Designing a minibinder against a nitrite reductase small subunit

Our target is the small subunit of nitrite reductase (NAD(P)H) from Actinomycetes.

Target sequence: MTIQDAPAVTLQIELSGAWLPVCEITRLTPGRGMAALLPDGRQAAVFLDRAGTPYAIDNRDPFTGAQVLSRGLLGSADGRPFVASPLLKQRFDLATGRCLDDDEVSVGVYPVRRA

Starting binder sequence: QNEGGYNIMEKEQVIKFLKKINDAKKVVKDSPIALSLLNQMEKILKESLGKGKKVIISEKDIDKLITLAYELHKEAPGVLSGRKNSEPFDFYVQ

Predicted structure:
Amino acid sequence: MTIQDAPAVTLQIELSGAWLPVCEITRLTPGRGMAALLPDGRQAAVFLDRAGTPYAIDNRDPFTGAQVLSRGLLGSADGRPFVASPLLKQRFDLATGRCLDDDEVSVGVYPVRRA
Amino acid sequence: QNEGGYNIMEKEQVIKFLKKINDAKKVVKDSPIALSLLNQMEKILKESLGKGKKVIISEKDIDKLITLAYELHKEAPGVLSGRKNSEPFDFYVQ
Repeated sequence: MTIQDAPAVTLQIELSGAWLPVCEITRLTPGRGMAALLPDGRQAAVFLDRAGTPYAIDNRDPFTGAQVLSRGLLGSADGRPFVASPLLKQRFDLATGRCLDDDEVSVGVYPVRRA
Repeated sequence: QNEGGYNIMEKEQVIKFLKKINDAKKVVKDSPIALSLLNQMEKILKESLGKGKKVIISEKDIDKLITLAYELHKEAPGVLSGRKNSEPFDFYVQ
């Protein structure tokens, strides 16, 4: 038996009062995100931090308009996990969506859970 | 709607992106490698510009921009963000 035989755990995000399955958690690794296309046409970026805590934010980088945040680099600053845009490197707090590099900018955050 | 072929960006945002690239060239003027990476990024963005308010960039070109930005970060850390030599290992290793 390998670790890959463990029961599947699905990450879900909440939209409009409904929890939607996004992916099996085993498809995420710390430091690598995944984009999920939502029913309303938006994209969510989903991540795990080093503690295994899941996060979901908008995939759209507000500084470029590109749907690329799932491809960003994860890190932490003063205990706050963030993702840095792969293009211009602005950092977005994964819990709040606030840009760490510009107080006037934020991205949307989605409630996320393991199911 | 499958958007797998393209990203749609606002022209104003692309112009701001180009401005950051131009400012970065001034910082790395003594690095031929960093300048080459910035010039390639600039070329992709400028070739995407048209007369309208929207800029359509192919997924292939987005992939190339991301690769170029990664290589630029290795060559000149922080040049696009303005955070020179930020904390080591700010990012998790995949």

Every structure here is computed, and every gain, loss or lack of change in binding is an estimate rather than a measurement.

With the starting binder as our parent, F17M, D63A, F91Y and Y92K together are expected to lower affinity sharply. In the parent, Phe17 rests on the target's Thr64, Leu87 and Leu88, and Asp63 forms a salt bridge with target Arg71. The binder's Phe91 and Tyr92 lie along the target strand around Leu74. The mutant cannot be placed reliably on the target. Giving up two rings and a charge pair may be too much, but we cannot blame any one replacement, and we keep none.

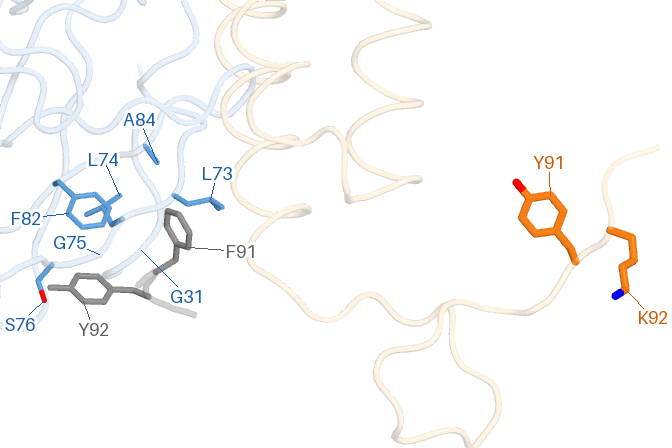
F91Y and Y92K are laid onto the parent's pose near target Leu73, Leu74 and Gly75, with old side chains gray, new ones orange and target residues blue. In every panel, a dashed line is a polar contact in that particular model; a bond that most other predictions lack is treated as absent in the text.

Y70H is worth a look, because it is predicted to improve binding. In the binder's third helix, Tyr70 only grazes target Lys89. Histidine hydrogen bonds to that lysine and settles against target Leu73 and Pro86, so the smaller polar ring seems a better fit, even though the binder's tail loses backbone hydrogen bonds to target Leu74 and Ser76. This mutant becomes the parent.

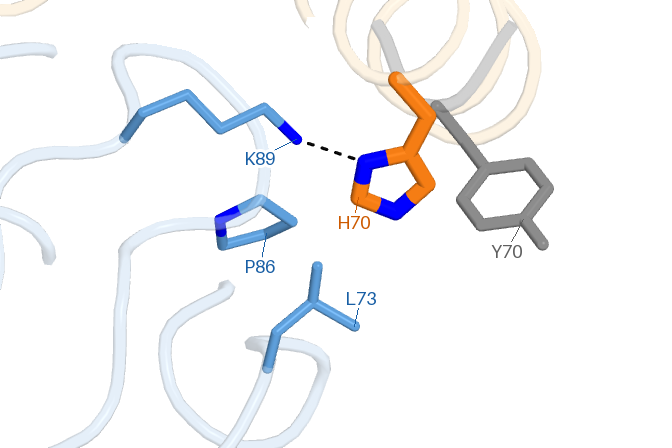
Y70H is shown with target Leu73, Pro86 and Lys89.

Relative to the parent, M9W makes the modelled interaction much weaker. Met9, on the binder's first strand, lies over target Thr64 and Ala66, while tryptophan keeps only Ala66. The binder's Asn7 and Gln13 also lose hydrogen bonds to target Gln67 and Arg60, respectively. A bulky, rigid ring probably pushes its neighbours off this target loop. We keep methionine.

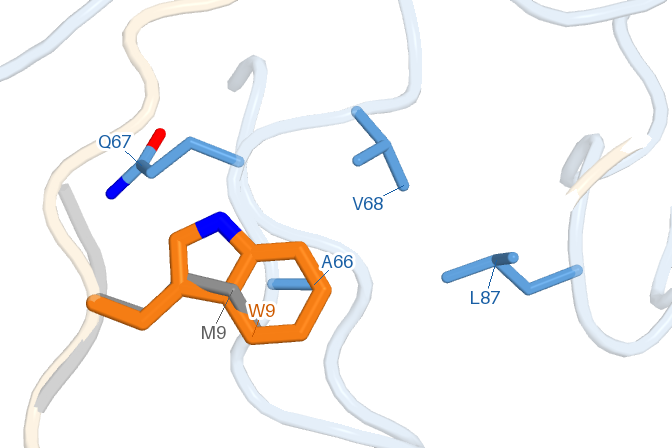
M9W is shown near target Ala66, Gln67 and Val68, with the parent laid onto the mutant's pose.

We next modify the binder through E59Y, L65R and D90S, and its predicted affinity falls steeply. No dependable bound structure emerges. E59Y removes a third-helix acid that pairs with target Arg71 in the starting design, and L65R puts a charge at the edge of the target's hydrophobic Leu87. Either could hurt, as could changing the tail's Asp90, which skims target residues 74 to 76. The parent stays.

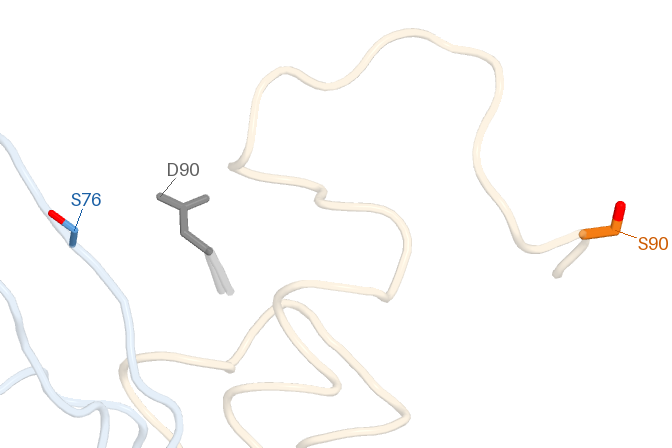
D90S is laid onto the parent's pose beside target Ser76.

I66F, D90L and Y92Q in the binder are expected to lower affinity greatly, and again the bound arrangement is uncertain. The parent's Ile66, in the third helix, nestles among target Arg71, Pro86 and Leu87, where phenylalanine may not fit. The tail also loses an acid, along with the ring that lies on target Gly75 and Ser76. We cannot separate these effects, and all three replacements are dropped.

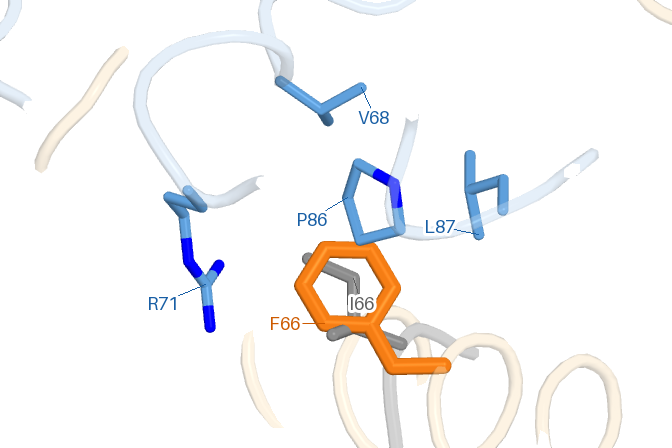
I66F is shown among target Val68, Arg71, Pro86 and Leu87.

V93A deserves a look, because it leaves predicted binding about where it is. Val93 in the binder's tail has no lasting contact with the target, and alanine merely brushes target Arg50. There seems little here to gain or lose by trimming, and we stay with valine.

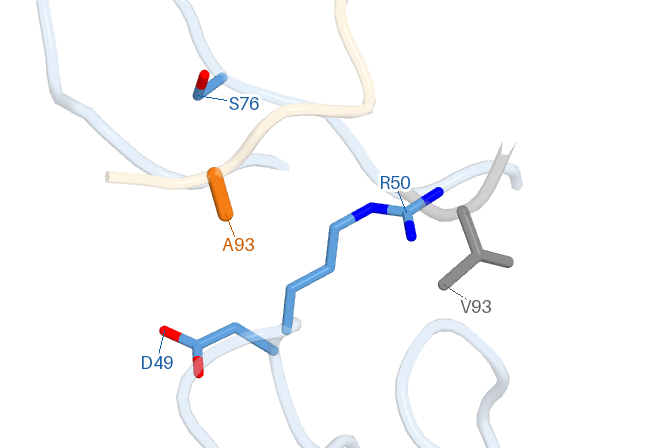
V93A is shown near target Asp49, Arg50 and Ser76, with the parent laid onto the mutant's pose.

Compared with the parent, F89S makes the computed interaction far weaker. The binder's Phe89, in the tail, lies against target Leu73, Ala84 and Lys89. With serine the binder docks differently, and this residue ends up by target Ala35. A large ring here may help set the binder's orientation in a way that a small polar group cannot. Phenylalanine stays.

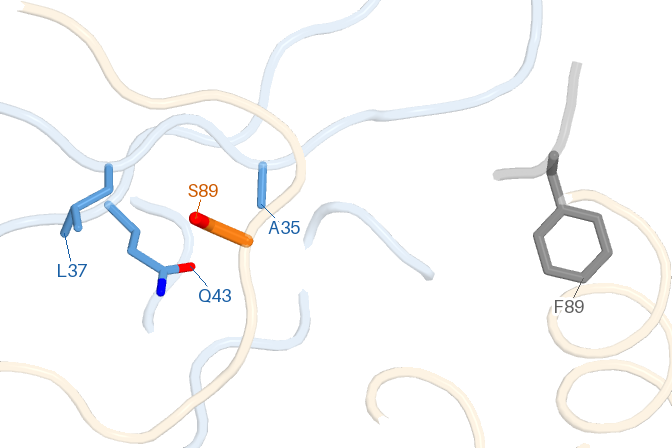
F89S is shown near target Ala35, Leu37 and Gln43, with the parent laid onto the mutant's pose.

Now the binder changes through N7Q, H70Y, A76V and F89Y, and its predicted affinity holds about steady. On the binder side, Gln7 preserves the hydrogen bond to the backbone of target Gln67, loop position 76 stays out of contact, and Tyr89 shifts to target Phe82. Tyr70 gives up the histidine's contacts, so another replacement may be compensating, though the contacts do not say which. The parent is unchanged.

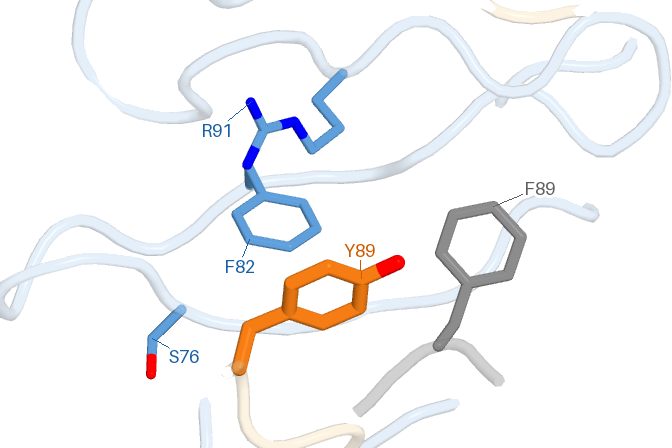
F89Y is shown near target Ser76, Phe82 and Arg91, with the parent laid onto the mutant's pose.

D63E, H70E and R83H are expected to reduce affinity a great deal. The binder's Glu63 has the same charge as aspartate but is longer, and the salt bridge to target Arg71 disappears. Glu70 pairs with target Lys89 but no longer covers target Leu73 and Pro86. In the binder's loop, His83 loses the arginine's salt bridge to target Asp101. The new charge pair apparently cannot repay these losses, and we set the mutant aside.

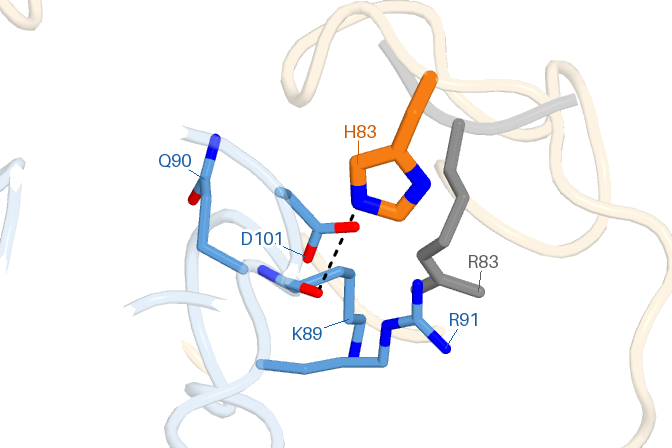
R83H is shown with target Lys89, Gln90, Arg91 and Asp101.

E3F, M9L and K16Y are worth a look, because together they improve predicted binding. Neither Glu3 nor Lys16 of the parent holds on to the target. Now Phe3, in the binder's opening loop, reaches target Ala35, Ala36, Leu37 and Gln43. Tyr16, in its first helix, lies against target Phe63 and Leu88 and hydrogen bonds to target Gln90, a natural role for a ring with a polar tip. Leu9 sits over target Gly65 and Ala66. The added hydrophobic contact plausibly outweighs a lost hydrogen bond from binder Gln13 to target Arg60, though the credit belongs to the set. All three enter the parent.

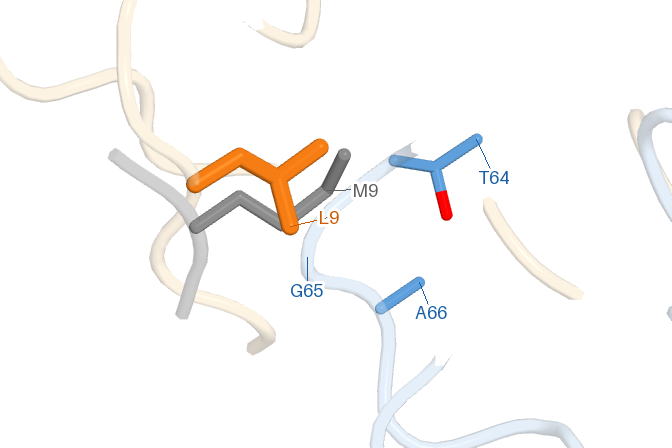
M9L is shown with target Thr64, Gly65 and Ala66.

Relative to this parent, S81N makes the modelled interaction neither clearly stronger nor weaker. Ser81 in the binder's loop leans on target Lys89. Asparagine gains a hydrogen bond to that lysine's backbone while binder Arg83 loses its own, which looks like an even trade. We keep serine.

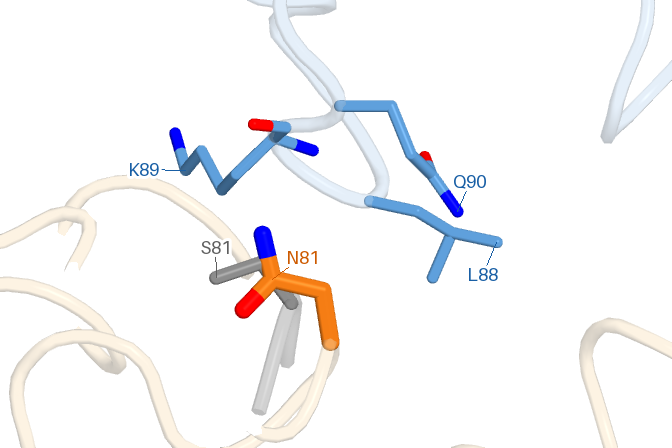
S81N is shown with target Leu88, Lys89 and Gln90.

With H73F, F89W and F91V, the binder's predicted affinity stays roughly level. In the third helix, Phe73 keeps the histidine's contact with target Lys89 and adds target Leu73, which both tail positions let go of. Trp89 has no persistent partner, and Val91 just reaches target Arg50. The helix may be covering what the tail gives up. None of these goes forward.

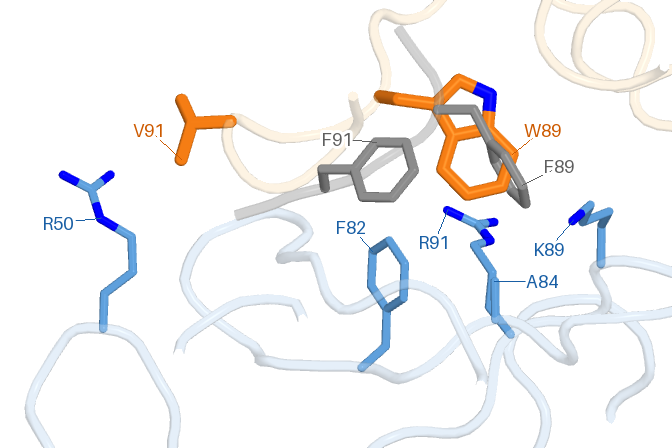
F91V and F89W are shown near target Arg50, Phe82 and Arg91, with the parent laid onto the mutant's pose.

F3Q, Y16W, H73F and Y92F in the binder are expected to lower affinity. Gln3 leaves the patch around target Ala35, and Trp16 still covers target Phe63 and Leu88 but lacks the hydrogen bond to Gln90. The binder's Lys20 and Glu59 also part from target Leu88 and Arg71, respectively. Since Phe73 and Phe92 retain their predecessors' contacts, binder positions 3 and 16 are the likelier causes. We keep the parent.

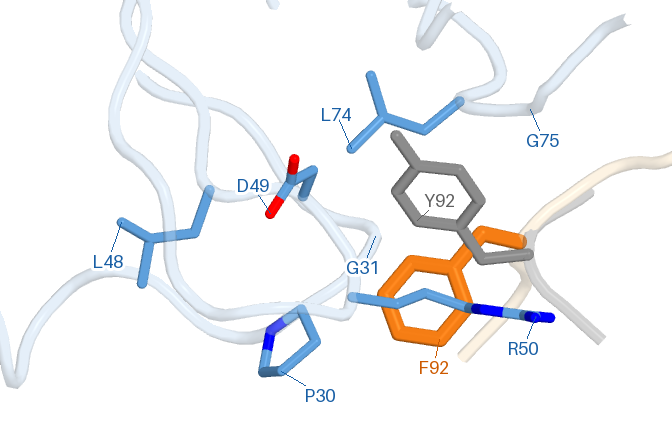
Y92F is shown with target Pro30, Gly31, Asp49, Arg50 and Leu74.

Y16M, F91W and Q94N merit a look, because they are predicted to impair binding. In the binder's tail, Trp91 spreads from target Leu73 onto Phe82 and Ala84, and residue 94 trades a hydrogen bond with target Arg50 for one with Gly31. Binder Gln13 also regains target Arg60. But Met16 makes none of the tyrosine's contacts, which suggests that these gains cannot make up for that ring. The parent stands.

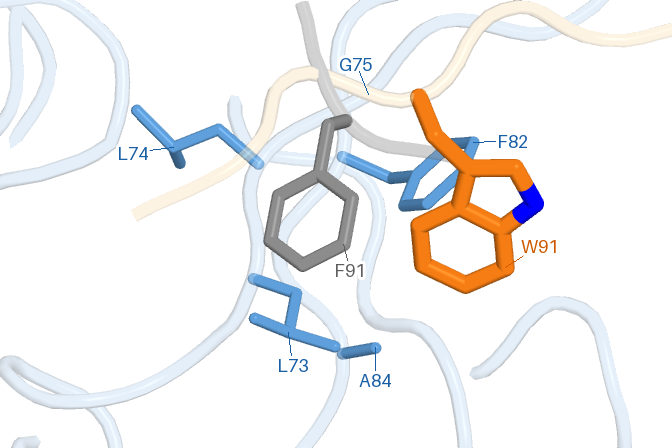
F91W is shown with target Leu73, Phe82 and Ala84.

Against the parent, N7Q, A69S, K84P and D90K make the computed interaction stronger. Ala69 in the third helix simply touches target Leu87. Serine keeps that contact and adds hydrogen bonds to target Lys89 and the backbone of target Pro86 and Leu87, bringing in a hydroxyl with little extra bulk. The binder's Gln7 still holds the backbone of target Gln67, while its Pro84 and Lys90 have no stable contacts. Binder Glu59 loses its salt bridge, and binder Arg83 loosens from target Lys89 and Arg91. Serine is an appealing explanation, but it is not tested alone. All four join the parent.

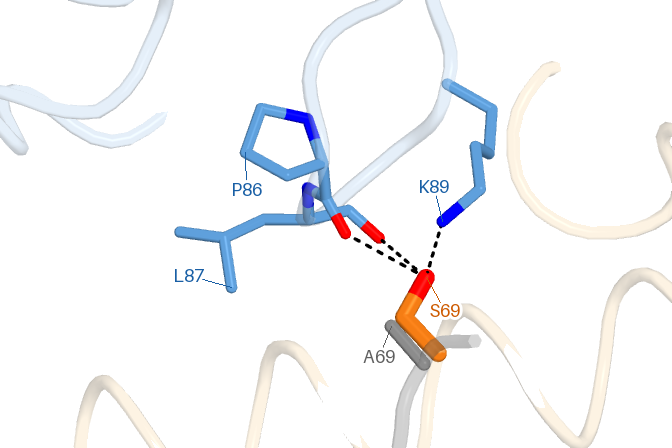
A69S is shown with target Pro86, Leu87 and Lys89.

We modify the binder through L9F, and its predicted affinity falls. Phenylalanine covers target Gly65 and Ala66 just as leucine does, but binder Gln13 loses its hold on target Pro62 and Phe63. Binder Phe91 picks up target Phe82 and Ala84, apparently without making up the difference. As with tryptophan, a ring at position 9 seems to unsettle nearby contacts. Leucine stays.

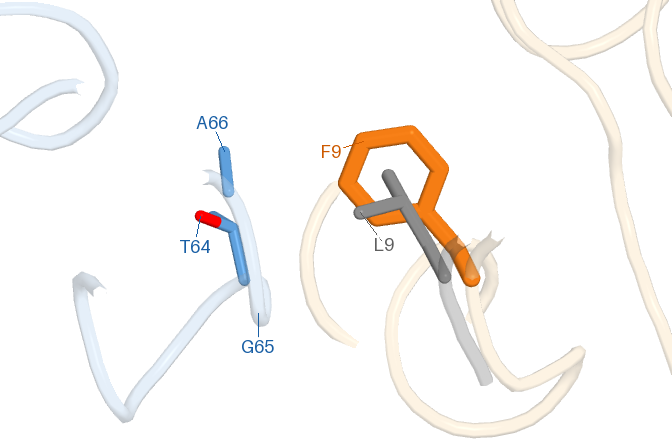
L9F is shown with target Thr64, Gly65 and Ala66.

That leaves our best design, which carries E3F, N7Q, M9L, K16Y, A69S, Y70H, K84P and D90K. Its interface is modelled with confidence, and it is predicted to bind far better than the starting binder.

Final binder sequence: QNFGGYQILEKEQVIYFLKKINDAKKVVKDSPIALSLLNQMEKILKESLGKGKKVIISEKDIDKLITLSHELHKEAPGVLSGRPNSEPFKFYVQ

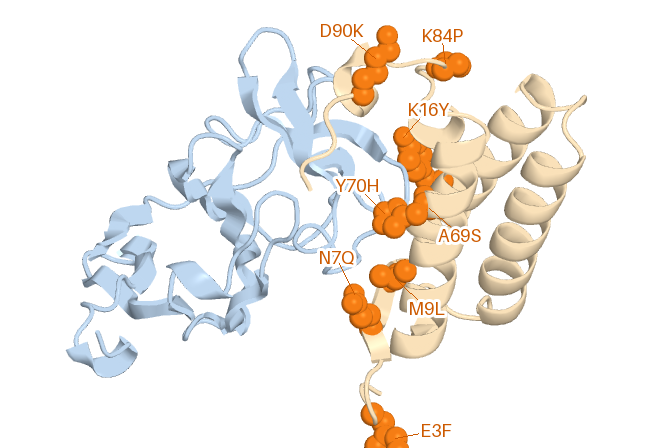
The whole final complex has the target in pale blue and the binder in pale orange, with side chains that differ from the start as orange spheres.

So what does this target want? The predictions favor hydrophobic cover for its Pro86, Leu87 and Leu88, supplied by binder Phe17, Ile66 and Leu80. Around that core they favor side chains that both pack and hydrogen bond: tyrosine at binder position 16, reaching target Gln90, and serine at 69 and histidine at 70, reaching target Lys89. Only the histidine's benefit is seen in isolation. They also favor keeping binder Asp63 and Arg83 opposite target Arg71 and Asp101.

Along the target loop from Pro62 to Gln67, the predictions favor amides at binder positions 7 and 13, with leucine or methionine at 9. The binder's Phe3 is less certain, since its contacts do not persist in the final model. Its tail tolerates some change, although position 89 appears to need a ring. The things to avoid, on these predictions, are aromatic bulk at binder position 9, a small polar residue at 89, and combinations that strip away Tyr16 or the salt bridge of Asp63.